# A nanobody against a Paenibacillus acyltransferase

Our site centered on a methionine, its flexible, sulfur-bearing side chain set in a loop just before a helix. It belonged to the target, an acyltransferase from Paenibacillus, and the binder was a nanobody. Every structure and outcome here was computed rather than measured, and could be mistaken.

The target sequence: MSGKITLGSYIHVAAYSALYGGDQGIFIEDFANISSRVSIYSISDDYSGETMTNPMVPEKYKHVTSEPIRIEKHSLIGSGSIVMPGVTIREGSSFGAFSFIKNDSNEWSINAGIPSKELKKRSMQALVLEQKWLEERGGLE

The starting nanobody: QVQLQESGGGLVQAGGSLRLSCAASGSFSRILSMGWYRQAPGKQREFVAISRSSLSYYAGSVKGRFTISRDNAKNTVYLQMNSLEPEDTAVYYCNVLDEYNAYWGQGTQVTVSA

Structure prediction before any mutation:
Amino acid sequence: MSGKITLGSYIHVAAYSALYGGDQGIFIEDFANISSRVSIYSISDDYSGETMTNPMVPEKYKHVTSEPIRIEKHSLIGSGSIVMPGVTIREGSSFGAFSFIKNDSNEWSINAGIPSKELKKRSMQALVLEQKWLEERGGLE
Amino acid sequence: QVQLQESGGGLVQAGGSLRLSCAASGSFSRILSMGWYRQAPGKQREFVAISRSSLSYYAGSVKGRFTISRDNAKNTVYLQMNSLEPEDTAVYYCNVLDEYNAYWGQGTQVTVSA
């Protein structure tokens, strides 16, 4: 992990995952689940050929993208997936293994692919279960 | 303090319709969801429907017959109940979730006669 990284409660980040927060940061909300070998880049080099790349080159010759990444509540990112700068992974969205995530997701959606695309709507039953758990923790007290 | 005011319950014959409403007022943080649960005599409270963000989600037993809707300007949630069956007889509870807490209404009785 490097750069600015902000974590909520009940977050899982599995082994061999790399989070590069940079100055703009990676923001992960409650109950998000990041599987193994996931790479999350809030910073990226210019792939167009219009500017130079890599950290050994002075900044005046580069155009590094630096944009925040938000991983909202109950999101699930499958093993080996890649998240690009500026992406918001909306609440409850899930991504199959090896997804290339370069655009925002829709809430409570199941996504997969290179680049990732929405396949169908995801069950919102996790919200019902969370409500039950909040009650058990004495939210009525 | 948070207050939930439910209305719209009553007695109806099978096949009929009712519309429940619940208005939320008071001091709560950002509302995340509004929804409905029900409890029949001798049974545990069960999920009916929830409105969260732009999405709605239903228990299987009511899908296609019940419709949840929400007026965010009034912090009010509605449950349109069509094609009611005797098995829908229960006390219906409004539920509001903000960032930190769940809030429950007092309940409104719905009775569906054969």

Numbering runs sequentially along each chain, without an antibody scheme. That methionine was Met124, and the binder's CDR2 loop pressed Arg52, Leu55 and Tyr57 against it. Nearby lay the target's acidic Glu72, Glu91 and Glu107. Along the target's helix, the binder's framework rested Phe47 on Val128 and reached Glu135 with Arg45 and Trp104.

Each mutant was built on the current lead and compared with it. Substitutions always refer to the binder.

## 1. S53R and E99R

This mutant was predicted to bind better and became the current lead. In CDR2, Ser53 had offered one hydrogen bond to the target's Glu107. The long, positive arginine packed against that residue and formed salt bridges with Glu72, Glu91 and Glu107. Position 99, in CDR3, made no steady contact either way. The bridges were the likely explanation, though neither substitution was tested alone.

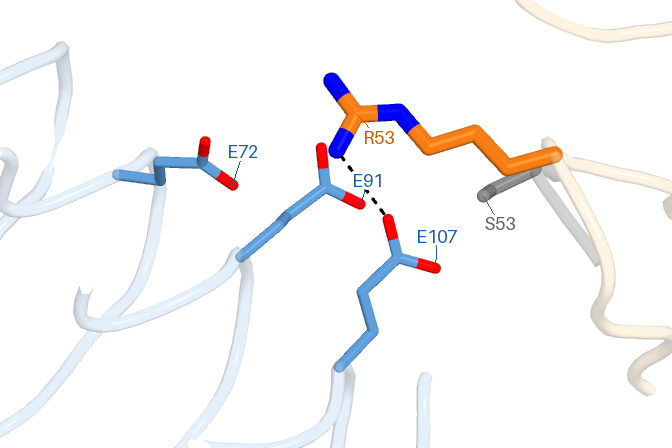
S53R beside Glu72, Glu91 and Glu107, with the old side chain gray, the new one orange and target residues blue. Here and below, any dashes link polar atoms that lie close in one sampled model; the text counts only contacts that most of the models share.

## 2. R53W and S56I

The pair was predicted to bind far worse, and no reliable pose emerged. Tryptophan could not supply Arg53's salt bridges to the target's glutamates, a plausible cost. Its CDR2 neighbor Ser56 had only grazed the target's Met124, but isoleucine's bulk may also have mattered.

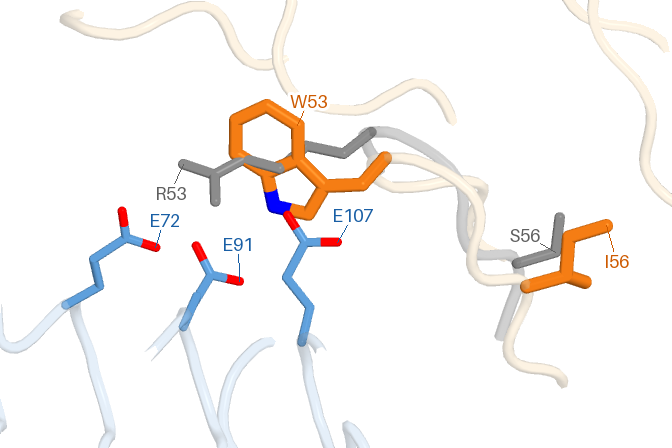
R53W and S56I with the target's Glu72, Glu91 and Glu107.

## 3. Y57K

Lysine here was predicted to bind far worse, leaving the complex uncertain. Tyr57 had lain against the target's Met124, Gln125 and Val128 while hydrogen-bonding to Ser123 and Gln125. A flexible, charged chain was presumably a poor replacement for that broad ring.

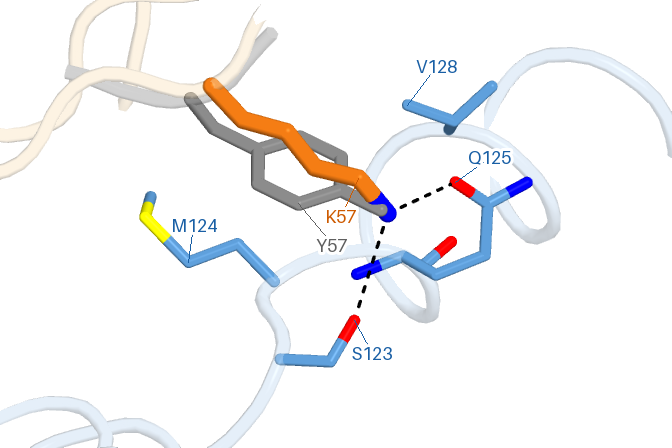
Y57K with the target's Ser123, Met124, Gln125 and Val128.

## 4. A102L

Predicted binding was better, so this mutant became the current lead. In CDR3, Ala102 had scarcely reached the target's Gln131, whereas leucine packed against it, probably filling spare room beside the helix. The binder's Ser33 also gained a hydrogen bond to Gln131, while Arg53 lost its packing on Glu107 but kept its salt bridges.

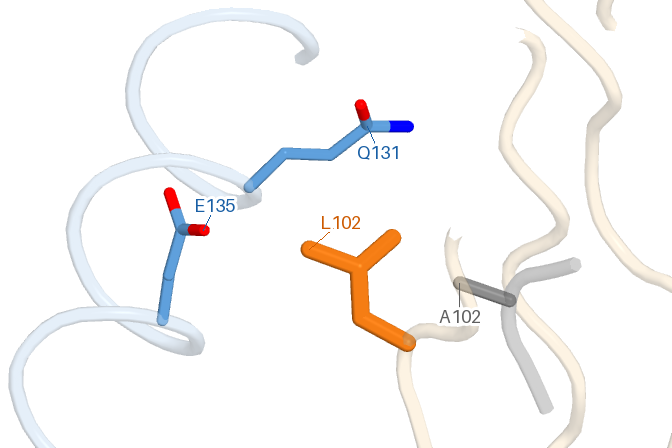
A102L with the target's Gln131 and Glu135.

## 5. S54T and L55H

These CDR2 substitutions were predicted to bind far worse, with no dependable pose. Ser54 had only brushed the target's Glu107, but Leu55 had nestled against Glu107, Trp108 and Met124. Polar histidine may have suited that partly greasy patch poorly, although threonine's share was unknown.

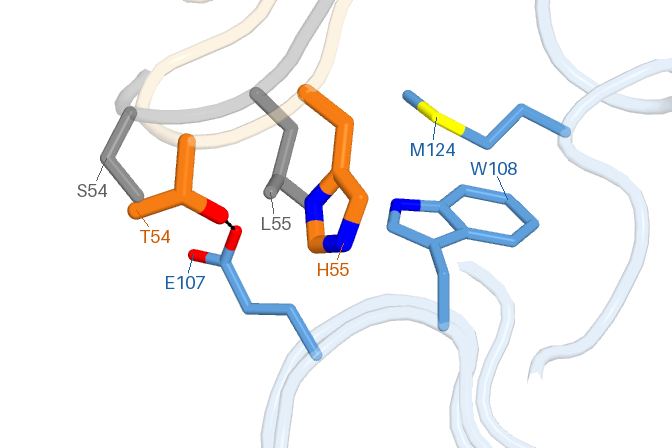
L55H and S54T with the target's Glu107, Trp108 and Met124.

## 6. Y57L

With leucine, the nanobody was predicted to bind worse. It kept contact with the target's Met124 but lost tyrosine's packing on Gln125 and Val128 and its hydrogen bond to Gln125. The binder's Ile50 newly packed on Leu127 and Val128, perhaps compensating in part.

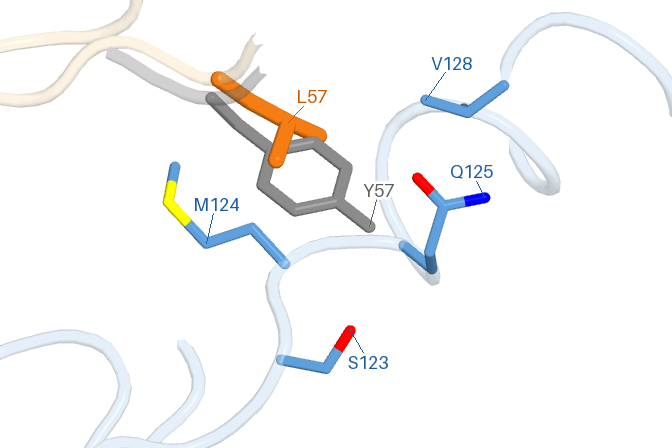
Y57L with the target's Ser123, Met124, Gln125 and Val128.

## 7. Y57A

Alanine was predicted to bind far worse. It too held only the target's Met124, giving up Gln125 and Val128, and this time no contact appeared elsewhere. A methyl group apparently covered too little of the surface.

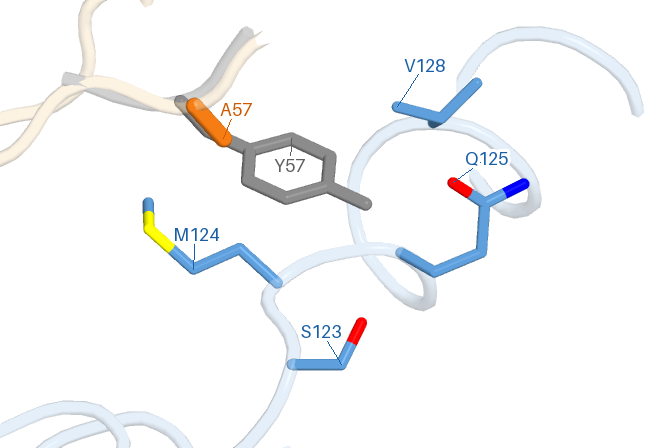
Y57A with the target's Ser123, Met124, Gln125 and Val128.

## 8. S56T and Y57M

Here the prediction was far worse binding. Thr56 skimmed the target's Met124 as serine had, and Met57 preserved the packing on Met124, Gln125 and Val128. However, the hydrogen bond to Gln125 disappeared, as did the one between the binder's Trp104 and the target's Glu135. Touching the same residues was seemingly not enough.

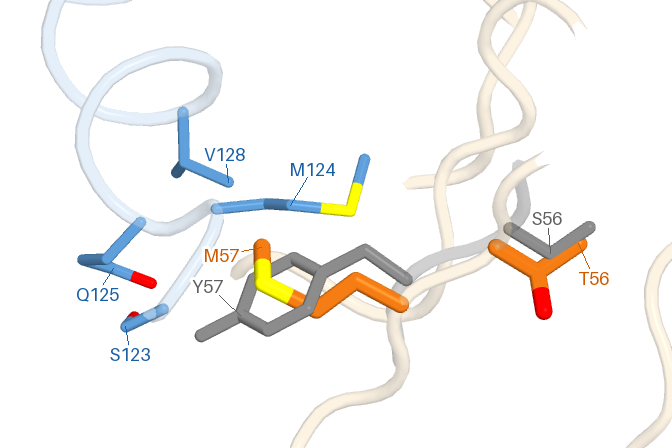
Y57M and S56T with the target's Ser123, Met124, Gln125 and Val128.

## 9. R52M and Y57K

This combination was predicted to bind far worse and could not be placed reliably. Arg52 had packed on the target's Glu91 and Leu127 and formed a salt bridge with Glu91, despite lying near the positive Lys73. Methionine removed both the attraction and the possible repulsion. Because Y57K had already done as poorly alone, we learned little about position 52.

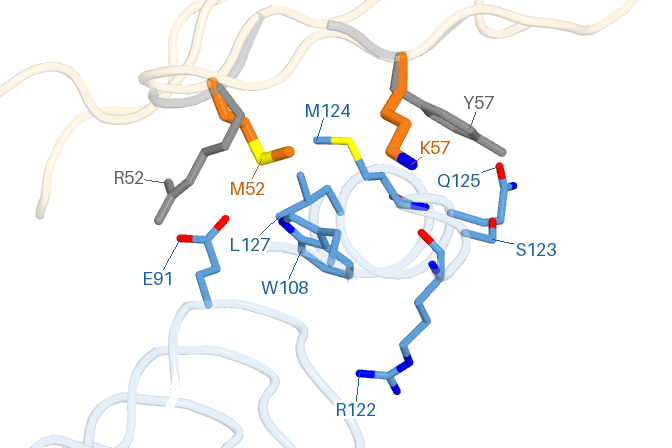
Y57K and R52M laid onto the earlier design's pose, with target residues including Glu91, Met124, Gln125 and Leu127.

## 10. Y57V and N95T

Together these were predicted to bind far worse, without a trustworthy pose. Valine lacked Tyr57's reach and hydroxyl, while in CDR3, Asn95 had been hydrogen-bonded to the target's Gln131, which shorter threonine might not reach. Either change could have been responsible.

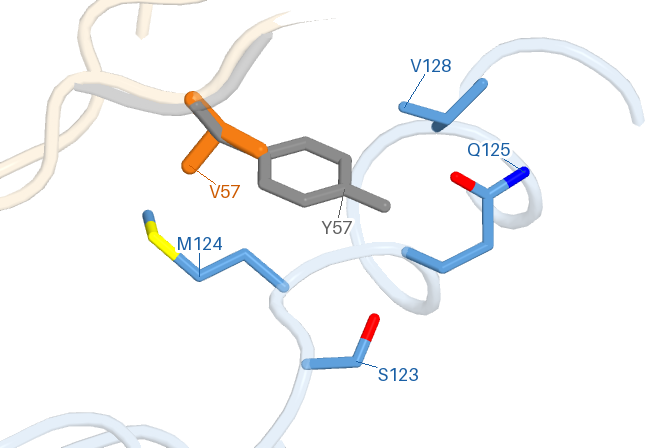
Y57V laid onto the earlier design's pose, with the target's Ser123, Met124, Gln125 and Val128.

## 11. L55R

Arginine at this position was predicted to bind far worse, and the pose became uncertain. The target's Glu107 offered a potential charge partner, but Leu55 had also packed on Trp108 and Met124. That nonpolar contact probably mattered more than any salt bridge on offer.

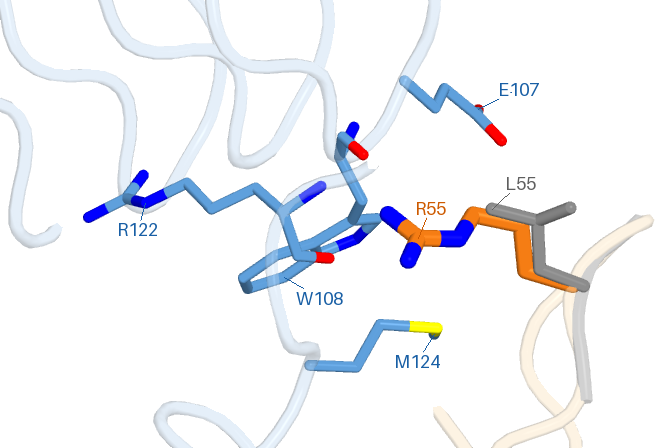
L55R laid onto the earlier design's pose, with the target's Glu107, Trp108, Arg122 and Met124.

## 12. S56W and L102K

The mutant was predicted to bind far worse, yielding no convincing complex. Tryptophan added great bulk where Ser56 had just skirted the target's Met124, and lysine put a charge where Leu102 had packed on Gln131. Crowding and lost packing were both plausible.

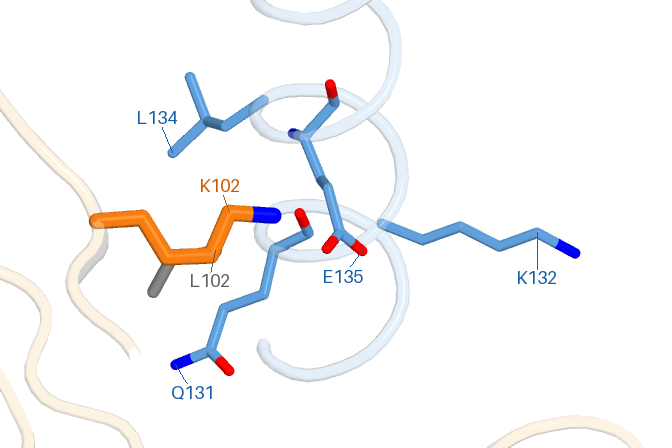
L102K laid onto the earlier design's pose, with the target's Gln131, Lys132, Leu134 and Glu135.

## 13. I50N and Y57F

Far worse binding was predicted, with no secure pose. Phenylalanine kept Tyr57's ring but dropped the hydroxyl, a likely partner for the target's Gln125. Asparagine meanwhile made position 50 polar, where CDR2 had lightly touched the target's Leu127 and Gln131. We therefore could not isolate the hydroxyl's value.

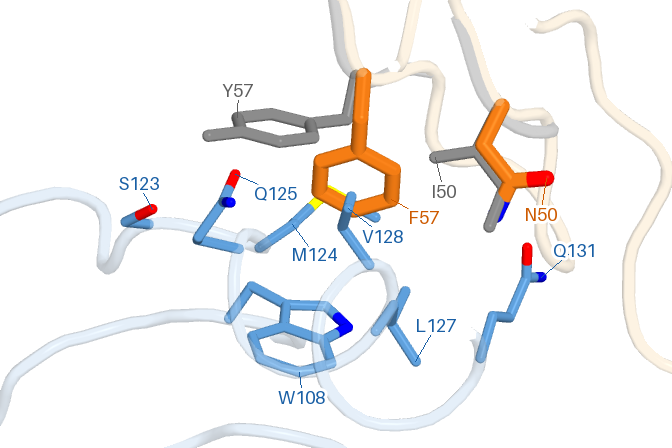
Y57F and I50N laid onto the earlier design's pose, with target residues including Met124, Gln125, Leu127, Val128 and Gln131.

## 14. R52M and R53Y

Replacing both arginines was predicted to make binding far worse, and left the arrangement unresolved. Arg52 had paired with the target's Glu91, and Arg53 with Glu72, Glu91 and Glu107. Two neutral side chains presumably left this acidic cluster without charge partners.

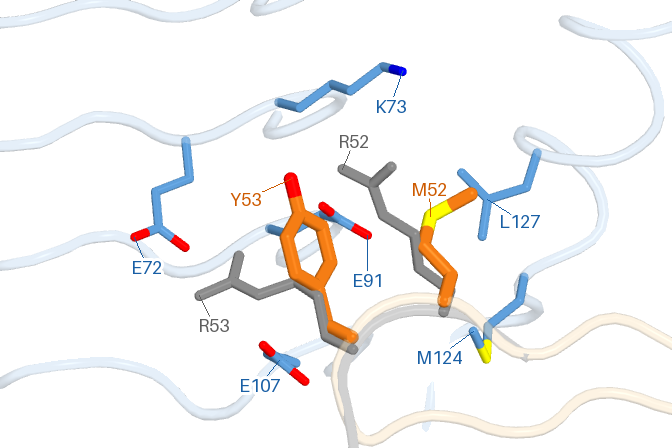
R52M and R53Y laid onto the earlier design's pose, with target residues including Glu72, Lys73, Glu91 and Glu107.

## 15. L55F and S56G

This pair was predicted to bind worse. Phenylalanine retained leucine's packing on the target's Glu107, Trp108 and Met124, and glycine lost only a glancing contact with Met124. The contacts did little to explain the decline, though ring shape or a looser loop might have contributed.

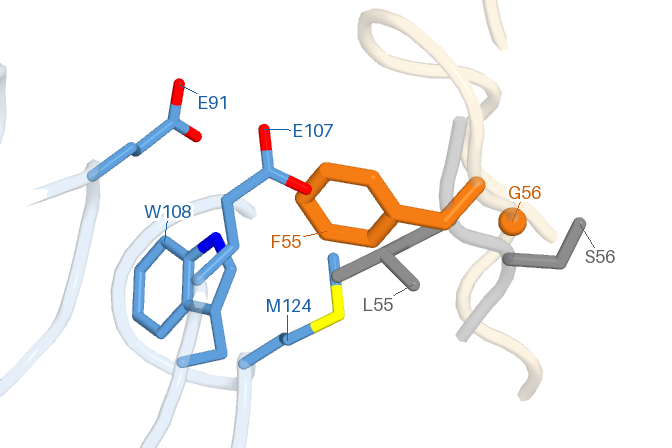
L55F and S56G with the target's Glu91, Glu107, Trp108 and Met124.

## 16. S33F and R52K

These were predicted to bind far worse, and gave no credible pose. In CDR1, phenylalanine could not reproduce Ser33's hydrogen bond to the target's Gln131. Lysine kept Arg52's charge but lacked its flat, branched tip for pairing with Glu91. Their separate effects remained unknown.

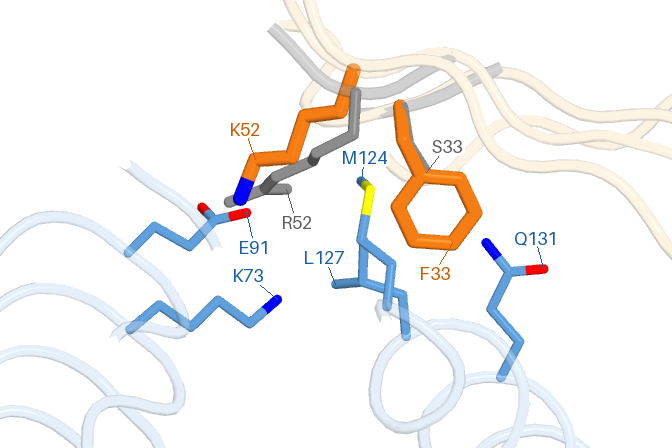
R52K and S33F laid onto the earlier design's pose, with the target's Lys73, Glu91, Met124, Leu127 and Gln131.

## 17. L32E and S33N

This CDR1 mutant was predicted to bind better and became the current lead. Asn33 maintained serine's hydrogen bond to the target's Gln131, and the binder's Leu102 gained packing on Glu135. Leu32 had grazed the target's Lys73, but Glu32 made no steady contact, so no salt bridge explained the gain. Neither substitution could take sole credit.

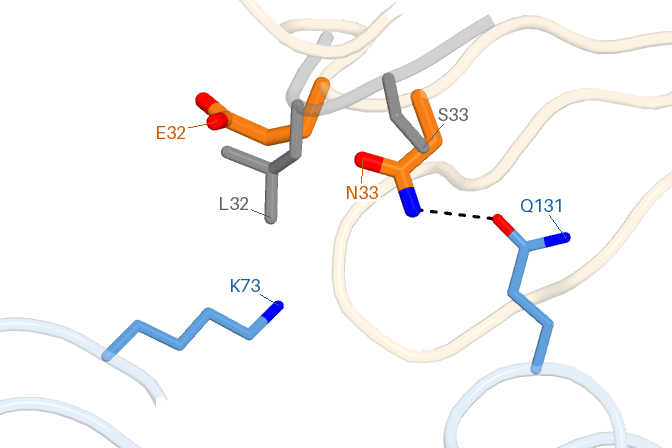
S33N and L32E with the target's Lys73 and Gln131.

## What this target wanted

The best design overall carried L32E, S33N, S53R, E99R and A102L. It had a confidently modelled interface and was predicted to bind far better than the start.

Its sequence: QVQLQESGGGLVQAGGSLRLSCAASGSFSRIENMGWYRQAPGKQREFVAISRRSLSYYAGSVKGRFTISRDNAKNTVYLQMNSLEPEDTAVYYCNVLDRYNLYWGQGTQVTVSA

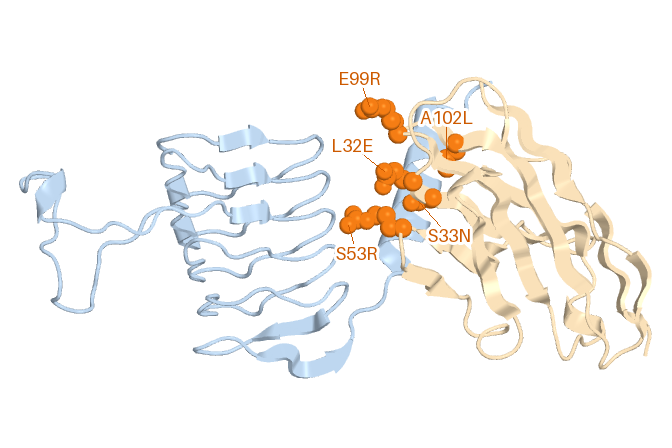
The final complex, with the target pale blue, the binder pale orange and side chains that differ from the start as orange spheres.

At the acidic cluster, the predictions favored arginines at binder positions 52 and 53, both finally paired with the target's Glu91, and Arg53 also with Glu107. Around the target's Met124, they favored nonpolar leucine at 55 and tyrosine at 57, which combined broad packing with a hydrogen bond to Gln125.

Along the helix, they favored a small polar side chain at 33, bonding to the target's Gln131, and leucine at 102, finally packed on Gln131, Leu134 and Glu135. Unchanged binder residues completed the interface: Tyr37 bonded to Gln131, Phe47 covered Val128, and Arg45 and Trp104 held Glu135. Leu97 and Tyr100 met Leu134, with Tyr100 also reaching the target's Ser9, Tyr10 and Asp30.

The clearest things to avoid were replacing Tyr57 and putting a positive charge at 55. Paired substitutions also argued, less cleanly, against neutralizing the CDR2 arginines, adding bulk at 33 or 56, or charging 102. Overall, the predictions favored positive charge aimed at the glutamate cluster, with the neighboring nonpolar contacts and hydrogen bonds kept intact.